Fitting a helical minibinder to a Sphingomonadaceae nuclease domain

The chemical problem at this site is to cover exposed leucine, valine and proline side chains while accommodating the charges around them: arginines on a helix, and aspartates and glutamates nearby. Burying the nonpolar surface pays, but taking water away from a charge without offering it a partner is costly. The target is a Phage-Barnase-EndoU-ColicinE5/D-RelE like nuclease 3 domain-containing protein from Sphingomonadaceae, and the binder has 65 residues. All structures and binding effects here are computed, not measured.

Target sequence: MNDPNAKADVTELTPLDLGPLPVAKINAVLGSSLAAADAHFSIRAQSHSLVRHPADFELCRRYVGRIVSAPDYIGQAPGQADGFELIGEVPQEGAIILVAIKLRVDRAGRYIVASTYPIDRNKLERRLRKGFIKPA

Starting binder: SEAEARRREVEELKGMAREAQQNMKAKGMSKAEQRRVLLTLRRAFDLLPGEFREVSRYIEYLLSQ

The two are predicted to dock like this:
């Protein structure tokens, strides 16, 4: 224990089981053949996301389960070969949140959430216009 | 090798933690909020396999600044 503020306010990261990936919708958009499985957001992946996006991580973590279960948009970044993205609008927070997922499964057979972070409206609209993402 | 890749990941994470602290200051996050984020990361890396504890110790160093 380092100081009283740490004890009072520190979020303890736990593994998140996010339920079934919506593979039928994802396969339709991407032309992929993903098998049915759950998605998982490990402590390690959460830590990488928090390091990269320290101001936004708590917000994104709060909504990651909802976005995985019911994304507003599905797609891939240009040149992305090993993963895909699920995007959700969260208007009550004024946010658009991206969840990056690997195409491979872990040893337990679950899809790996690699990261989560917000994107701005201009980035969303540019990706839509260029065809990198589509409405789910 | 796997060991070399893991060592590279540890060093990358230490550098990113330092950059994250600088970015939090630039975004105007309060000192208390910055400490909360760093303490959350330290605890998370303490829960991961032993080589990630080096990242946790580096975050302790950042907190001491």
């Amino acid at each position: 224990m380092n100081d009283p503020n740490a004890k009072a306010d520190v979020t303890e990261l736990t593994p998140l089981d996010l339920g079934p990936l919506p593979v039928a919708k994802i396969n339709a958009v991407l032309g992929s053949s993903l098998a049915a499985a759950d998605a998982h957001f490990s402590i390690r992946a959460q830590s990488h996301s928090l390091v990269r996006h320290p101001a936004d991580f708590e917000l994104c973590r709060r909504y990651v389960g909802r976005i995985v279960s019911a994304p507003d948009y599905i797609g891939q970044a240009p040149g992305q070969a090993d993963g895909f993205e699920l995007i959700g609008e969260v208007p009550q927070e004024g946010a658009i949140i991206l969840v990056a997922i690997k195409l491979r499964v872990d040893r337990a057979g679950r899809y790996i959430v690699a990261s989560t972070y917000p994107i701005d409206r201009n980035k969303l609209e540019r990706r839509l216009r260029k065809g990198f993402i589509k409405p789910a | 090798s796997e060991a070399e890749a893991r060592r590279r990941e540890v060093e990358e994470l230490k550098g990113m933690a330092r950059e994250a602290q600088q970015n939090m200051k630039a975004k105007g996050m309060s000192k208390a909020e910055q400490r909360r984020v760093l303490l959350t990361l330290r605890r998370a890396f303490d829960l991961l396999p032993g080589e990630f504890r080096e990242v946790s110790r580096y975050i302790e160093y950042l907190l001491s600044q």

The binder meets the target mainly through its first two helices. Each mutant is made from, and compared with, the parent sequence, meaning the best design so far.

The first substitution is A20S, in the binder's first helix, where alanine rests against target Val51. Following A20S, the predicted complex is much more stable. Serine keeps the contact and adds a hydrogen bond to the Val51 backbone, which probably explains the gain in this setting. The mutant becomes the parent sequence.

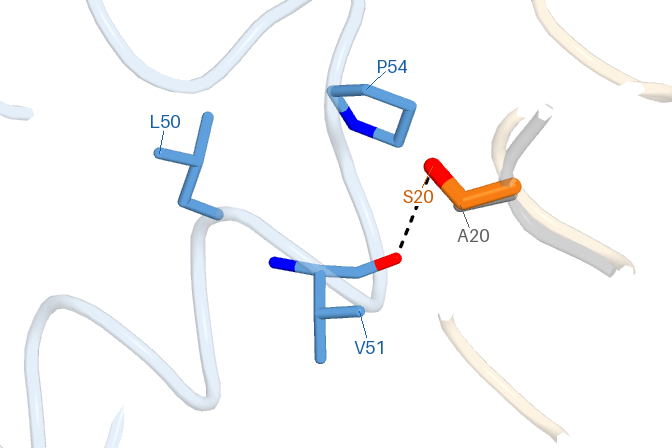
A20S beside target Leu50, Val51 and Pro54, with the old side chain gray, the new one orange and target residues blue. These views use one predicted model apiece and draw its polar contacts as dashes; some don't hold up in repeat predictions, and the text doesn't count them.

L13R replaces a binder leucine lying against target His48. Computed against the parent sequence, the outcome is strongly negative for binding. The arginine sits by target Arg44, and binder Glu9 loses its hold on His48. Repulsion between the arginines likely outweighs the contacts gained elsewhere, and the leucine stays.

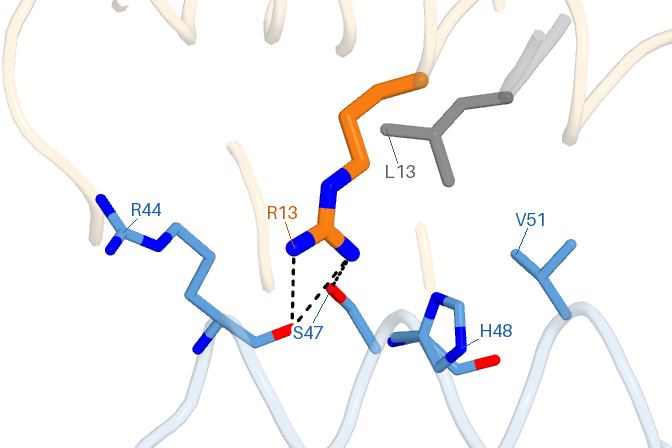
L13R with target Arg44, Ser47, His48 and Val51.

S20I+T40H+F45N changes the new serine and two residues of the second helix. Thr40 hydrogen-bonds to the backbone of target Thr11 and touches target Leu13 and Leu50, while Phe45 covers target Ser47. The combination greatly weakens predicted binding. The binder can no longer be placed reliably, so the loss cannot be traced to any one substitution.

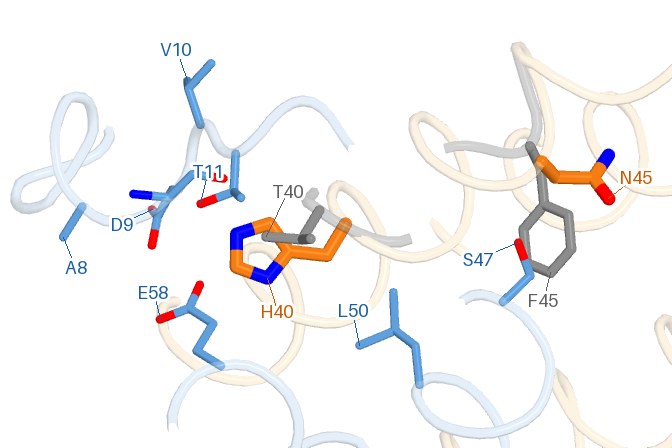
T40H and F45N near target Val10, Thr11, Ser47 and Leu50.

T40S+L41Y trims that same threonine and enlarges a leucine seated among target Ser47, Leu50 and Val51. If the binder acquires both, the complex is expected to be far less stable. No dependable arrangement emerges. Serine may cover too little surface, or tyrosine may be too large for the leucine's seat.

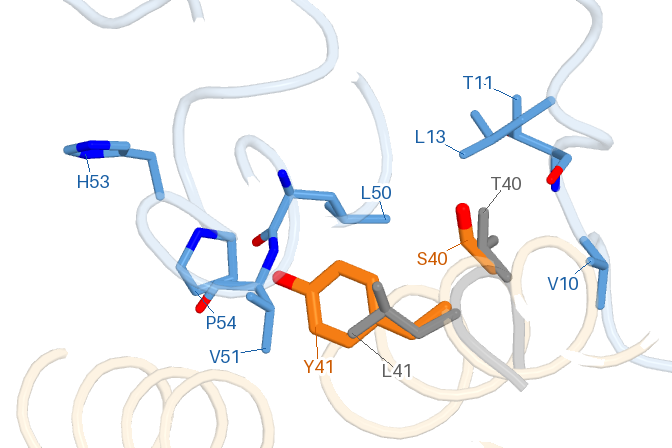
T40S and L41Y overlaid on the parent pose, with target Thr11, Leu13, Leu50 and Val51.

V37I+T40I alters a valine touching target Leu50 and, again, the threonine bonded to target Thr11. The main point about this pair is that it strengthens the modelled interaction. Ile37 stays on Leu50, while Ile40 gives up the hydrogen bond, keeps the other contacts and reaches target Val10. Fuller nonpolar coverage plausibly repays the lost bond, though neither substitution is tested alone. Both are carried forward.

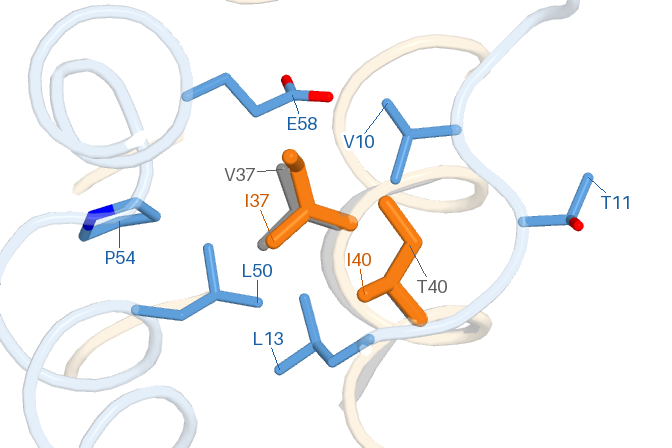
V37I and T40I among target Val10, Thr11, Leu13 and Leu50.

K27L+I40M replaces a lysine salt-bridged to target Asp56 and the isoleucine spanning target Val10, Thr11, Leu13 and Leu50. In this mutant, predicted binding is weaker than in the parent sequence. Leu27 finds no lasting partner, Met40 extends to target Glu58, and binder Leu41 leaves target Ser47. Both the missing salt bridge and methionine's flexibility could contribute.

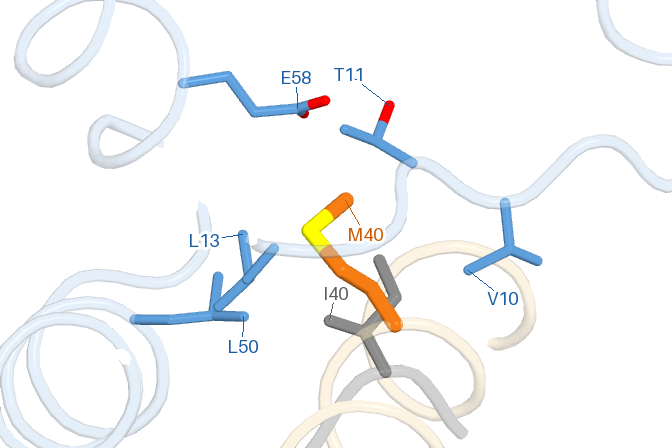
I40M with target Val10, Thr11, Leu13, Leu50 and Glu58.

In L47W+L48E, the first leucine only grazes target Ile43, while the second lies against Ile43 and Arg44. After these substitutions, the computed complex is about equally stable, and the parent sequence stands. Neither new residue engages the target consistently, and the binder shifts. Its Glu9 leaves target His48, while its Met16 gains target Ser47 and His48 and its Glu19 gains target Val51. The gains and losses may simply cancel.

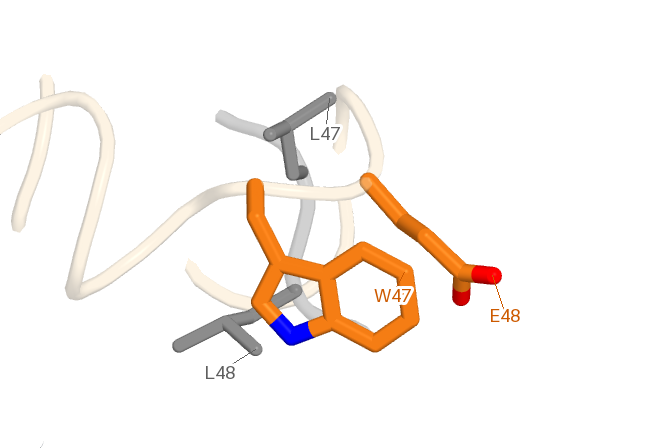
L47W and L48E, with the old binder overlaid on the new pose.

M24Y+L41W+L47M changes the methionine on target Pro54, the leucine among target Ser47, Leu50 and Val51, and the leucine at the edge of target Ile43. The computed outcome is strongly negative for binding, and the binder's position becomes uncertain. Crowding at position 41 would fit both this result and the earlier tyrosine mutant, although each carries other changes.

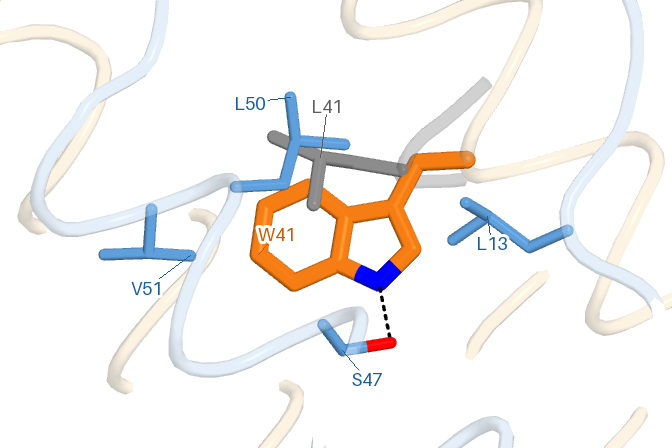
L41W with target Leu13, Ser47, Leu50 and Val51.

M16D+S20A+K27R replaces the methionine across target Val51 and Arg52, the serine bonded to Val51 and the lysine paired with target Asp56. It has essentially no effect on predicted binding and is not kept. Asp16 forms a salt bridge with Arg52, Ala20 touches Val51 and Pro54 without the hydrogen bond, and Arg27 keeps Asp56 while reaching target Ala55. The new contacts may offset the loss of the serine hydroxyl.

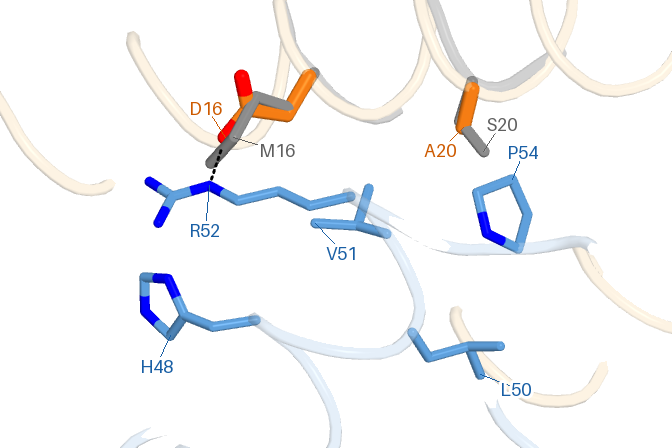
M16D and S20A near target His48, Val51, Arg52 and Pro54.

M16Y+I37P changes that same methionine and the isoleucine on target Leu50. With both in place, the complex is predicted to be much less stable. Tyr16 touches only target Val51, Pro37 meets Leu50 and Pro54, and the binder loses its contacts with target Ala55 and Asp56. I suspect the proline, which lacks a backbone NH and could distort the second helix, but the pair does not isolate it.

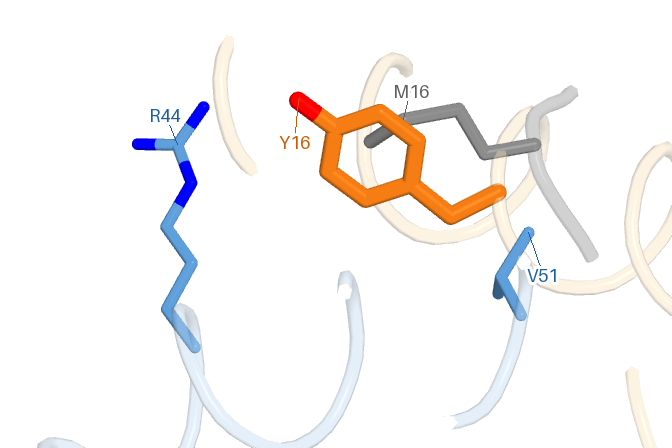
M16Y near target Arg44 and Val51, with the old binder overlaid on the new pose.

E9Q+I40F neutralizes a glutamate that pairs with target Arg44 and hydrogen-bonds to His48, and puts a ring in place of the isoleucine between target Val10 and Leu50. The upshot is a greatly weakened interaction in the model. With no trustworthy placement to inspect, the lost charge and the added bulk both remain possible causes.

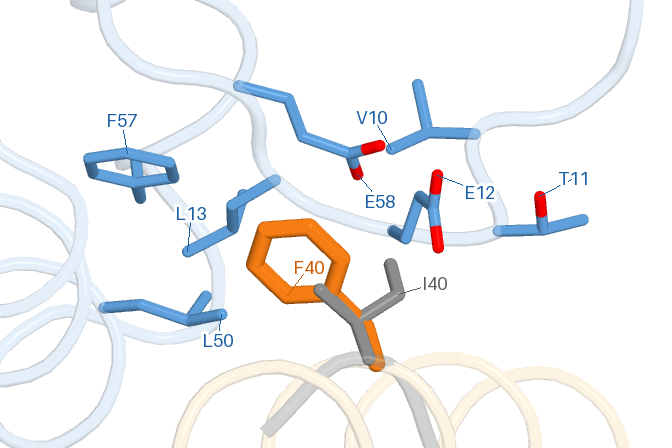
I40F overlaid on the parent pose, with target Val10, Leu13, Leu50 and Phe57.

M16Y+R18L+N23R changes the methionine on target Val51 and Arg52, plus two first-helix residues that have no regular partner on the target. This mutant is predicted to bind more strongly than the parent sequence, and it takes over that role. Tyr16 covers both Val51 and Arg52, and Arg23 hydrogen-bonds to the Arg52 backbone. Leu18 stays out of the interface, and binder Ser20 lets go of Val51. The new backbone bond may stand in for the serine's, but the credit belongs to the three substitutions together.

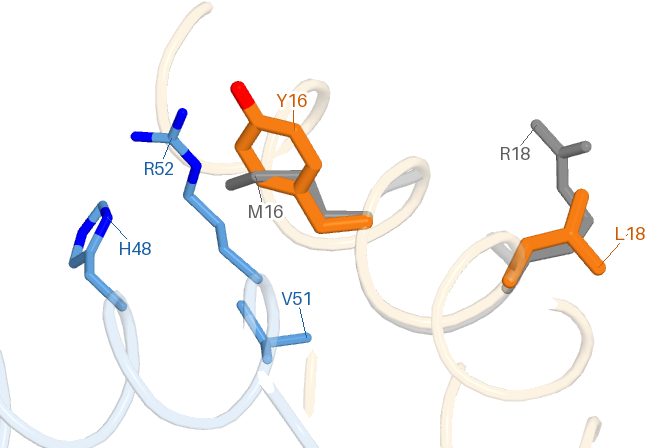
M16Y and R18L with target His48, Val51 and Arg52.

K27Y replaces the lysine that now touches target Ala55 as well as pairing with Asp56. Following K27Y, the modelled complex is less stable. Tyrosine retains Ala55 but cannot form the salt bridge, which suggests that the positive charge is what matters here.

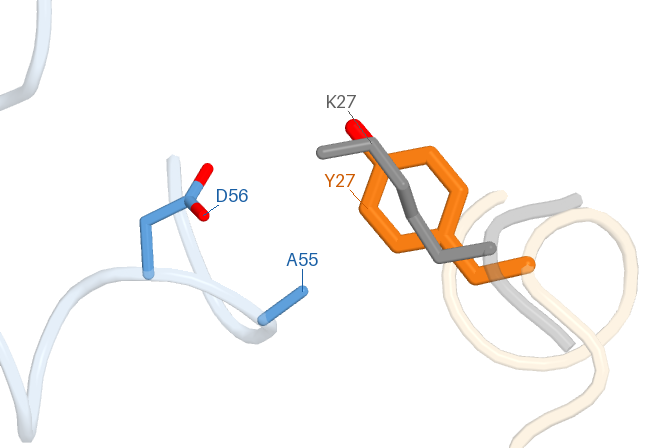
K27Y beside target Ala55 and Asp56.

Y16M+K27A+L48N removes the tyrosine on target Val51 and Arg52, the same lysine, and the leucine on target Ile43 and Arg44. Relative to the parent sequence, the computed effect on binding is negative. Met16 settles on target Ser47, His48 and Val51, while Ala27 and Asn48 disengage. Binder Leu13, Ala44 and Phe45 lose contacts, and binder Arg23 comes near the like charge of target Arg52. The lost Asp56 pairing is probably one cost among several.

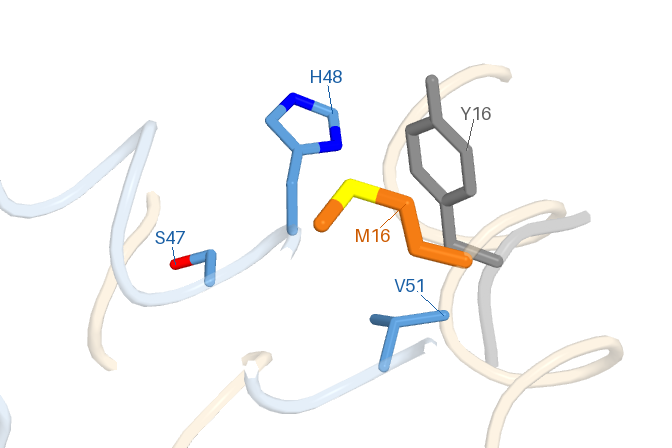
Y16M near target Ser47, His48 and Val51, with the old binder overlaid on the new pose.

E9K+I40M reverses the charge facing target Arg44 and His48 and replaces the isoleucine linking target Leu50 to the Val10 loop. The pair sharply weakens predicted binding. Lys9 merely brushes His48, and Met40 touches target Leu50 and Glu58 but leaves the loop, where binder Arg36 also loses a backbone hydrogen bond. Two separate anchors seem to loosen at once.

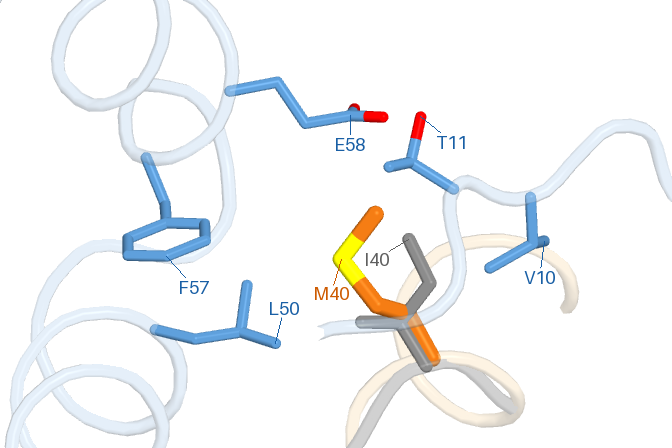
I40M near target Val10, Thr11, Leu50 and Glu58, with the old binder overlaid on the new pose.

K27R, this time alone, exchanges the lysine on target Ala55 and Asp56. Given this substitution, the complex is expected to be about as stable as before. Arginine keeps both the contact and the salt bridge, so either long cation appears to serve. The parent sequence retains lysine.

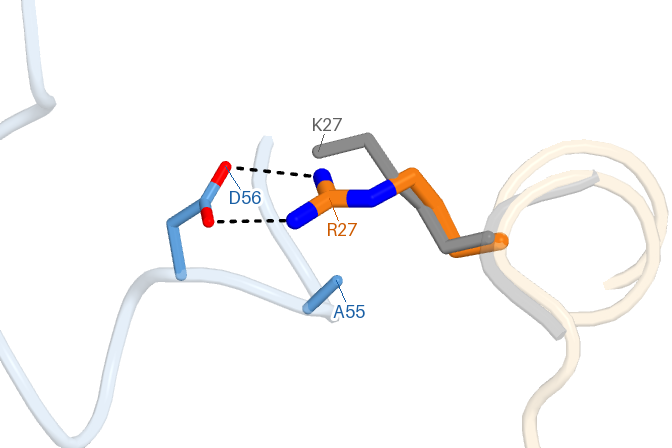
K27R beside target Ala55 and Asp56.

I37K+F52V changes the isoleucine on target Leu50 and a third-helix phenylalanine leaning on target Arg44. What stands out is that it severely weakens the computed interaction. No well-defined complex results. Burying a charge against leucine would be costly, and valine may not reach Arg44, but the two effects cannot be separated.

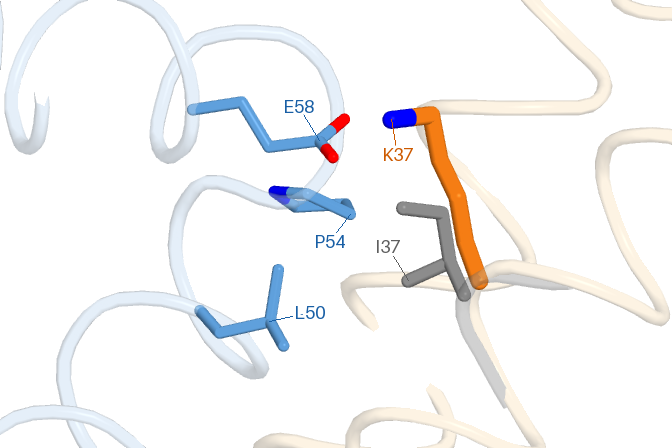
I37K overlaid on the parent pose, with target Leu50, Pro54 and Glu58.

M24K replaces the methionine resting on target Pro54. In this mutant, the predicted hold on the target is far weaker than in the parent sequence. Lys24 makes no persistent contact, and binder Met29 picks up Pro54 instead. The proline ring probably needs a nonpolar cover from position 24, which Met29 does not adequately replace.

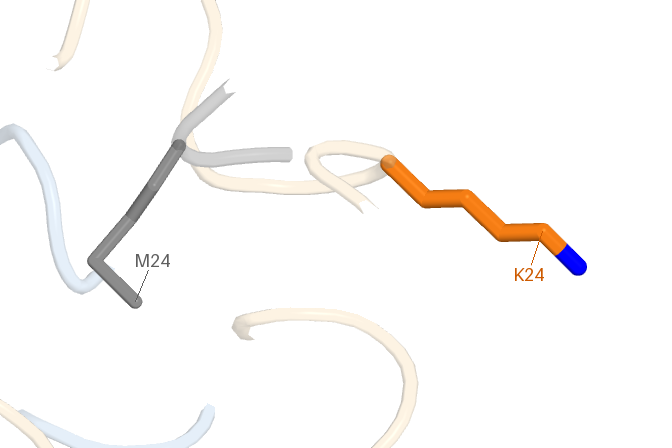
M24K, with the old binder overlaid on the new pose.

M29L changes a loop methionine touching target Ala55. After M29L, the predicted complex is about equally stable, and the substitution is not adopted. Leucine keeps Ala55, and binder Ile37 gains target Pro54. Either nonpolar side chain seems sufficient at this edge.

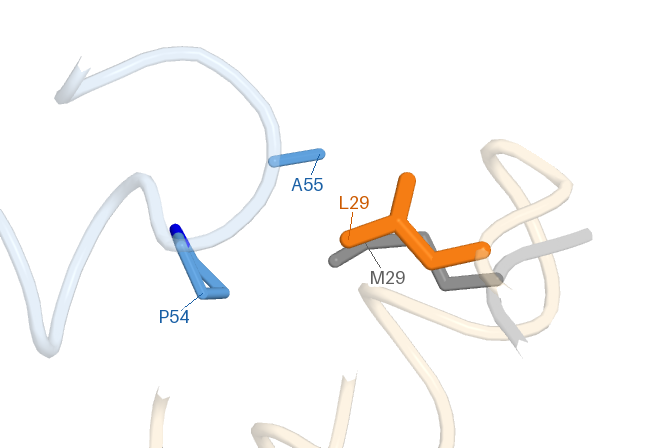
M29L beside target Pro54 and Ala55.

The best design overall is M16Y+R18L+A20S+N23R+V37I+T40I, which has a confidently modelled interface and is predicted to bind far better than the starting binder.

Final sequence: SEAEARRREVEELKGYALESQQRMKAKGMSKAEQRRILLILRRAFDLLPGEFREVSRYIEYLLSQ

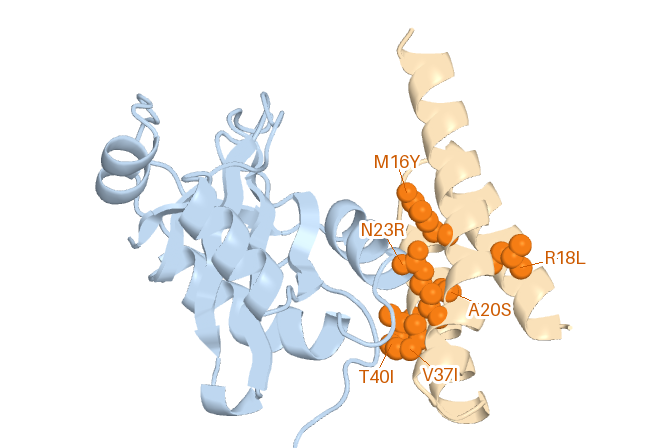
The whole final complex, with the target pale blue, the binder pale orange and side chains that differ from the start as orange spheres.

The predictions favor a center of medium-sized aliphatic side chains, with binder Ile37, Ile40 and Leu41 gathered around target Leu50 and Ile40 extending to target Val10 and Leu13. Further packing surrounds them: binder Met24 on target Pro54, Tyr16 on target Val51 and Arg52, Leu13 on target His48, Phe45 on target Ser47 and Phe52 on target Arg44. At the rim they favor complementary charges, with Glu9 facing target Arg44, lysine or arginine at position 27 facing target Asp56, and the untested Arg36 facing target Glu58. A hydrogen bond to the target backbone at Val51 or Arg52 also appears useful, supplied first by Ser20 and finally by Arg23. Binder positions 29, 47 and 48 show some latitude.

The clearest things to avoid, by these predictions, are arginine at binder position 13, lysine at 24 and loss of the positive charge at 27. Combined substitutions argue more tentatively against aromatic rings at 40 or 41, methionine at 40, proline or lysine at 37, and removal of the negative charge at 9.